The target here is PAX-interacting protein 1 from the nematode *Steinernema glaseri*, and the sequence used may be only one domain of it. The binder is an antibody Fv, with a heavy chain (HC) and a light chain (LC). Both are numbered straight along the sequence, not by an antibody scheme.

Target sequence: MLLSCTCLLQIPICLQGSLSTEETRFVTDTVEQLGGIIVSDIEKATCFVAKEVRISTKFLCAIGKHIPIVSMDWVRESKAQGRLLKGTDYLLKDKEQEEKLNICIERVVNMEVPFLQKWVICCLPGVKPGPSDVAKLTRCCGGIFV

Starting binder: VH: QVQLQQSGADLVRPGASVKLSCTASGFTINNFFMHWVKQRPEQGLEWIGRIKAGNGDTKYAPKFQDKATLTADTSSNTAYLQLSSLTSEDTAVYYCGRGYVINSWGQGTTLTVSS VL: DIVMTQSQKLMSTSVGDRVSITCKASQIIRYFVAWYQQKPGQSPKPLIYLDDERHTGVPDRFTGSGSGTDFTLTINNVQSDDLADYFCLQLKSLPLTFGAGTKLELK

Here is the predicted structure of the unmutated complex.
């Protein structure tokens, strides 16, 4: 777990992989200018920047970690105000996809108990998604992978 | 470009105080931790402390608690390290660093304490 | 205080080799290790943060790995420009503490 010493503990920010090169550069430059850091590993992140609701290991891990999944508006407005804003005020809204997938980003970010607390999970070879993805998702949801 | 420009080398007498500066360009220090690190050849790198420039929140390594004072002036975009009651043990290169993971470093300031 | 131990003080290598520099923490610190390169007369240069994230501009032949208490900086295809001191830093708890460093030289 990262230290929770100051507001800079919101620093580790992971980006959705489907962002364009230009979008990735914009987010990276803005976050770093304002005191955040970019991480490639969602397990390290305290915030996930996304433009759309799309099932991926990163997205599901962000859900399981109960961290904010924020829209590009968070980045644009943070830049305009010269500071990293509260992510929970800029949660990604995608009513159609949230209903289709039966999730609520706003509700998930307010949950306190990890989905897999006290579970021990193992994955047989050949399972989809593969063992590496299952391990990451398990840990992000508070479980133990073996 | 992100740069941390530190004040020049200083020669001071034992018992005196000194205030070293670290001026940022290419970013504003308000949103960052600013760290100070001491380096001596035989002792390696030692973390002195950090300040959150925007609110003045400071933390010190215990061995520097009574030696060092960290301040920041956001209007001049400058962090400061004040060292008091100088002894020969304070002769070192002092670096400032930016950020939680210390991802940018100043060029260093050589302090020599000699009678 | 968390002690960061770099047991190898000096390592000799050749251009093109793979070198692994280790750092052992006195307690579990996953996600809290950074690595730095320092050449004589220069300030430290950041290489790796949060165990295995590369800083912008750092070649991909530099990789960080490990977890728990054992952490490694690996340099693949060593170049003459890689001859320097390398040290780890833990970011888990105050005071922040550095390893004593490992000097990499060409032989």

The site combines a greasy patch with a charged edge. The target's N-terminal residues M1, L2 and L3, together with L9, Q10, P12, I37 and V39, supply most of the hydrophobic surface. E43 and K44 sit on a helix beside it, E32, Q33 and L34 lie on another helical stretch, and G82 and R83 come from a separate loop. In the starting model, HC mostly covers L8, L9, L34 and G35, while LC covers I37 to K44. No experimental data went into any of this: the structures and the binding outcomes are both computational predictions.

Each step below is compared with the incumbent, meaning the best design so far.

Step 1 is LC Y31→F, in CDR-L1. Predicted binding is stronger, so the mutation is kept and this design becomes the incumbent. Y31 hydrogen-bonds to target E43 and lies against K44. F31 gives up that hydrogen bond but makes side-chain contact with both E43 and K44. A likely reason is that the ring's contact matters more here than its hydroxyl, which has a cost when buried.

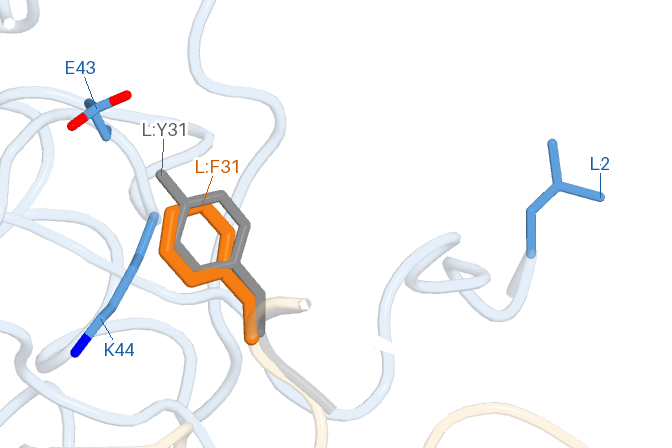
LC Y31→F beside target L2, E43 and K44, with the old side chain in gray, the new one in orange and the target residues in blue. Each close-up shows one of several predicted models, with close polar atoms joined by dashes; only those that persist from model to model count as bonds in the text.

Step 2 is HC K52→Y, in CDR-H2, and it is predicted to be advantageous, so it joins the incumbent. Both the old lysine and the new tyrosine rest against target L9. What changes is the character of the contact: a flexible, charged chain gives way to a neutral aromatic ring, which is probably a better match for a leucine. Elsewhere, LC Y49 gains a contact with I37 while HC V101 loses one.

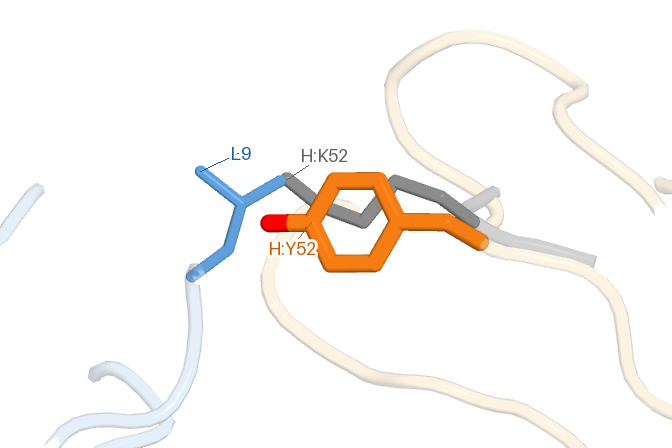
HC K52→Y and target L9.

Step 3 is HC F33→Y, in CDR-H1. The predicted affinity is essentially unchanged, and the incumbent stays as it is. F33 only grazes target Q10, whereas Y33 makes fuller contact with it. Tyrosine keeps the ring and adds a polar group, which is compatible with a glutamine neighbour, but the extra contact brings no predicted gain.

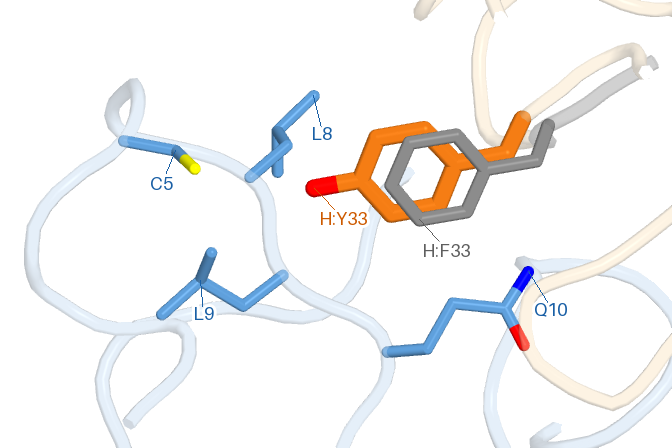
HC F33→Y near target C5, L8, L9 and Q10.

Step 4 is LC L50→W, in CDR-L2, and it is predicted to be strongly damaging, so it is dropped. On paper the tryptophan looks good: L50 touches only K44, while W50 reaches P12, I37, V39 and K44, and the backbone hydrogen bond from position 50 to K44 survives. Against that, LC R30 loses its salt bridge with E43, and F31 loses its contact with E43. The bulk of tryptophan may be disturbing its neighbours, and more contacts at one residue clearly don't guarantee a better prediction.

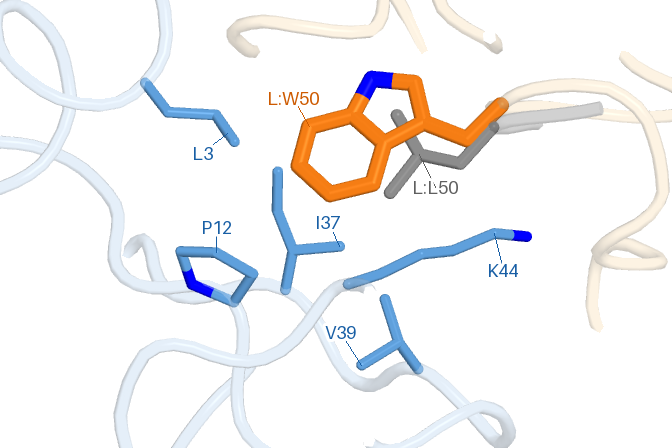
LC L50→W with target L3, P12, I37, V39 and K44.

Step 5 joins two CDR-L1 mutations, LC F31→N/F32→I. The design scores far below the incumbent and is not kept. F31 sits against target L2, E43 and K44, and N31 merely brushes K44. F32 covers L2 and L3, and I32 has no lasting contact with the target. The R30 salt bridge to E43 goes too. Losing two aromatic rings from a greasy area plausibly explains the drop, but this pair cannot show how much each position contributes.

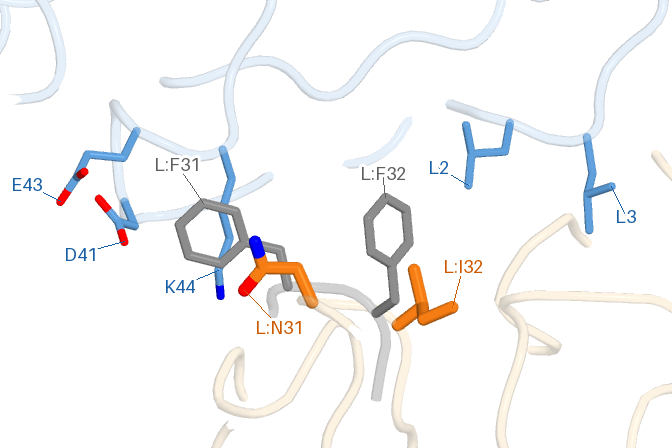
LC F31→N/F32→I around target L2, L3, D41, E43 and K44.

Step 6 mutates both chains, HC Y100→N in CDR-H3 and LC F31→D in CDR-L1, with a plain predicted loss, so the incumbent stands. N100 still touches target Q10 but loses Y100's contact with I37 and its backbone hydrogen bond to Q10. D31 keeps only a slight touch on K44, where F31 also met L2 and E43, and R30 again loses its salt bridge with E43. Small polar side chains are probably poor substitutes for rings beside leucine and isoleucine, though the two effects can't be separated here.

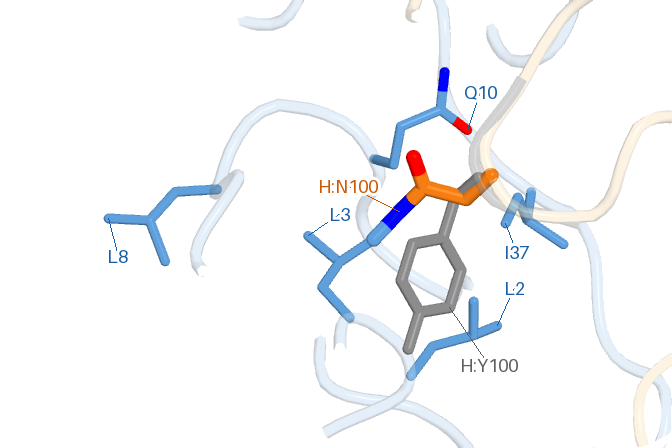
HC Y100→N near target L2, L3, L8, Q10 and I37.

Step 7 is another pair, LC L50→M in CDR-L2 with LC K92→Y in CDR-L3. Predicted affinity increases, and both mutations are carried forward in the new incumbent. M50 extends the old K44 contact to P12 and V39 and keeps the backbone hydrogen bond to K44. Y92 makes only a faint contact with M1, where K92 had none. The salt bridge from R30 to E43 disappears, as does one hydrogen bond from E53 to the backbone of D41, so those are evidently not essential to a better prediction. A long, flexible, uncharged side chain suits the patch around P12 and V39, which may account for some of the gain, but the two mutations are never tested apart.

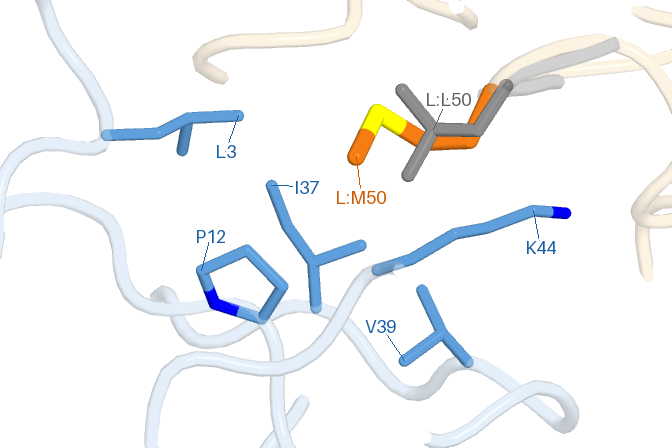
LC L50→M with target L3, P12, I37, V39 and K44.

Step 8 is LC F31→G, alone in CDR-L1, and predicted binding is far weaker, so it is rejected. In the incumbent, F31 rests on target K44. Glycine has no side chain to do so, and the contact vanishes. With nothing else mutated, this is direct evidence that the model relies on a side chain at position 31.

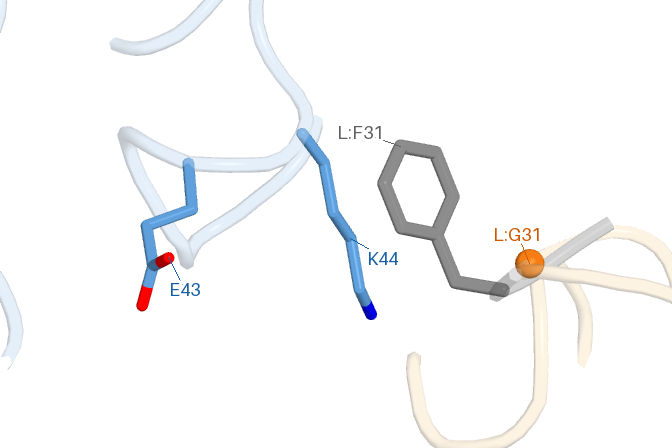
LC F31→G beside target E43 and K44.

Step 9 is LC E53→D, in CDR-L2. It is predicted to be tolerated, with no real change, and the incumbent is retained. D53 preserves the salt bridge with target K44, the hydrogen bonds to S40's side chain and backbone, and the contact with V39. Only the packing against S40 is lost. The shorter acid keeps the same negative charge, which is probably what counts opposite a lysine.

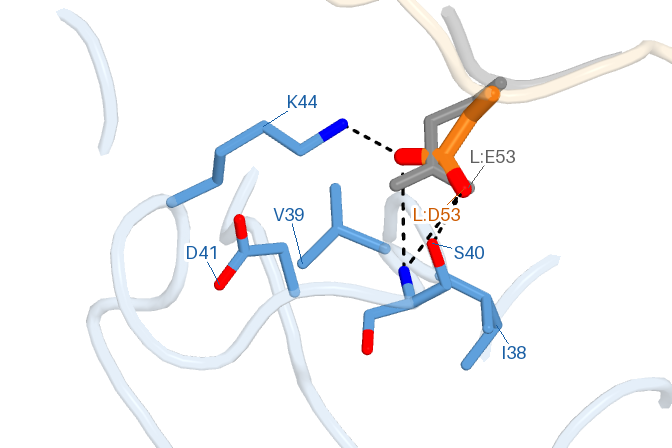
LC E53→D with target I38, V39, S40, D41 and K44.

Step 10 pairs LC F32→W with LC Y49→L, and the result is a large predicted loss, so neither is kept. W32 still covers target L3, just as F32 does. L49 still touches I37 but loses the hydrogen bond that Y49's side chain makes to the backbone of I38. On the heavy chain, F33 and Y100 both lose contact with Q10, and Y100 also leaves I37. The missing polar contact at position 49 is a reasonable suspect, but the pairing leaves that open.

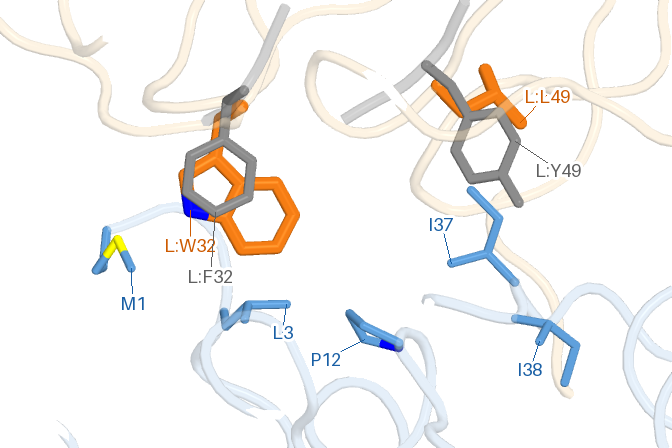
LC Y49→L/F32→W near target M1, L3, P12, I37 and I38.

Step 11 is HC F32→H, in CDR-H1, and it scores level with the incumbent, which is unchanged. F32 lies against target Q33 and G35. H32 keeps the G35 contact and replaces the Q33 packing with a hydrogen bond to Q33's backbone. Histidine is both aromatic and polar, so one kind of contact may simply be compensating for the other.

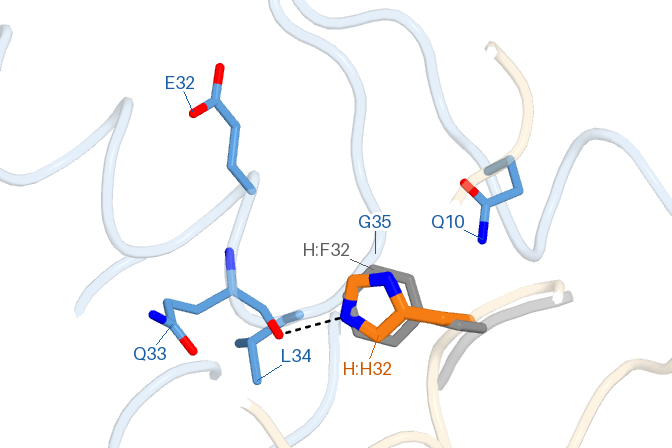
HC F32→H with target Q10, E32, Q33, L34 and G35.

Step 12 is LC S93→R, in CDR-L3. Predicted affinity does not move, and the incumbent remains. Both S93 and R93 make only marginal contact with target M1. A long positive chain finds no partner here, which fits the flat result.

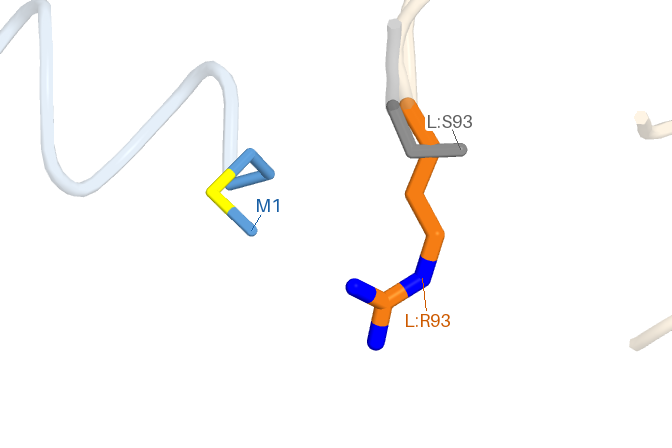
LC S93→R and target M1.

Step 13 is LC Y49→M, a single mutation at a framework position, and it is predicted to be severely damaging. The incumbent stands. Y49 packs against target I37 and hydrogen-bonds to the backbone of I38; M49 holds neither contact. The modelled binding position also moves, HC Y100 loses its backbone hydrogen bond to Q10, and M50 loses P12. Methionine is hydrophobic but cannot replace tyrosine's polar hydroxyl, a likely part of the problem.

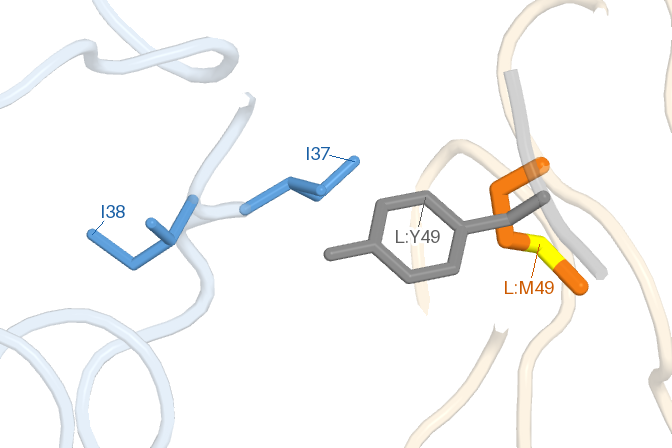
LC Y49→M beside target I37 and I38.

Step 14 is HC F33→W, in CDR-H1, with predicted binding about equal to the incumbent's, so nothing is carried forward. W33 loses F33's contact with target Q10, and the binder settles differently. HC Y52 leaves L9 and Y100 leaves Q10, while Y100 picks up L8, and both V101 and LC M50 pick up I37. Gains and losses appear to offset each other, though the contacts don't prove it.

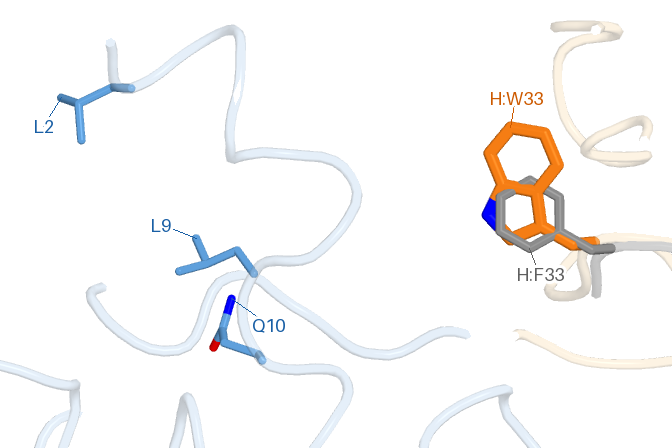
HC F33→W with target L2, L9 and Q10.

Step 15 is HC F32→L/F33→L, and the pair is predicted to weaken binding, so the incumbent is kept. L32 contacts target L34 and G35 but not Q33, and L33 has no steady contact at all. The binder shifts again: N31 loses L34 and Y100 loses Q10, despite new contacts from R98, Y100 and V101. Replacing two aromatic rings with smaller leucines may leave this edge less well filled, but the share of each is unknown.

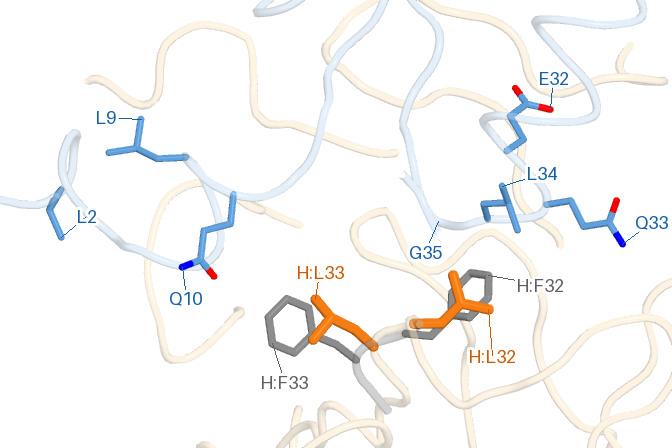
HC F32→L/F33→L around target L2, L9, Q10, E32, Q33, L34 and G35.

Step 16 is HC N31→K, in CDR-H1, and it scores far below the incumbent, so it is not adopted. K31 retains the contact with target L34 and the hydrogen bond to G82's backbone, but loses the packing on R83. F32 also drops its contact with Q33. Placing a positive charge near an arginine probably causes repulsion, which would fit the loss.

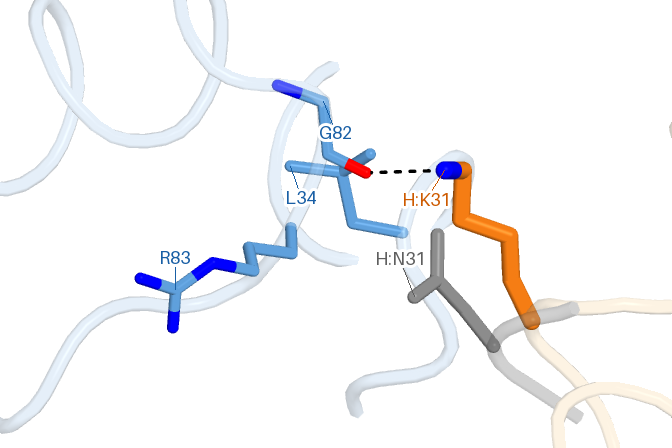
HC N31→K with target L34, G82 and R83.

The best design overall is therefore the incumbent from step 7, carrying LC Y31→F, HC K52→Y, LC L50→M and LC K92→Y. Its predicted affinity is far above the starting design's, and its modelled interface is confident. Whether it really binds is unknown.

Final binder: VH: QVQLQQSGADLVRPGASVKLSCTASGFTINNFFMHWVKQRPEQGLEWIGRIYAGNGDTKYAPKFQDKATLTADTSSNTAYLQLSSLTSEDTAVYYCGRGYVINSWGQGTTLTVSS VL: DIVMTQSQKLMSTSVGDRVSITCKASQIIRFFVAWYQQKPGQSPKPLIYMDDERHTGVPDRFTGSGSGTDFTLTINNVQSDDLADYFCLQLYSLPLTFGAGTKLELK

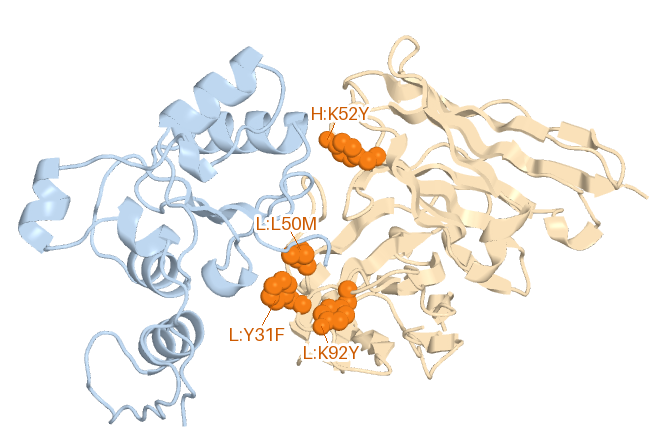
The whole final complex, with the target in pale blue, the binder in pale orange and the side chains that differ from the start as orange spheres.

So what does this target want from a binder? The predictions favor an aromatic, largely nonpolar side chain at LC 31, next to K44: phenylalanine beats tyrosine, and glycine alone is very costly. They favor tyrosine at LC 49, where the single change to methionine loses both I37 and the I38 backbone. At LC 50, tryptophan looks too large, while methionine does well, with the caveat that it arrived together with Y92. At HC 52, a neutral ring against L9 is preferred to lysine.

Around K44, keep negative charge on the binder: at LC 53 either acid serves, and LC D52 also forms a salt bridge with K44, though it was never varied. At HC 31, keep asparagine and avoid adding positive charge near R83. HC 32 and 33 are more forgiving, accepting histidine at 32 and tyrosine or tryptophan at 33, but replacing both with leucine is unfavorable. HC Y100 and LC F32 look worth keeping for their contacts with Q10, I37 and L3, but they were only changed alongside other residues, so that advice is tentative. LC 93 offers little leverage in these models. Above all, judge a mutation by whether its chemistry suits its neighbours, not by how many contacts it adds.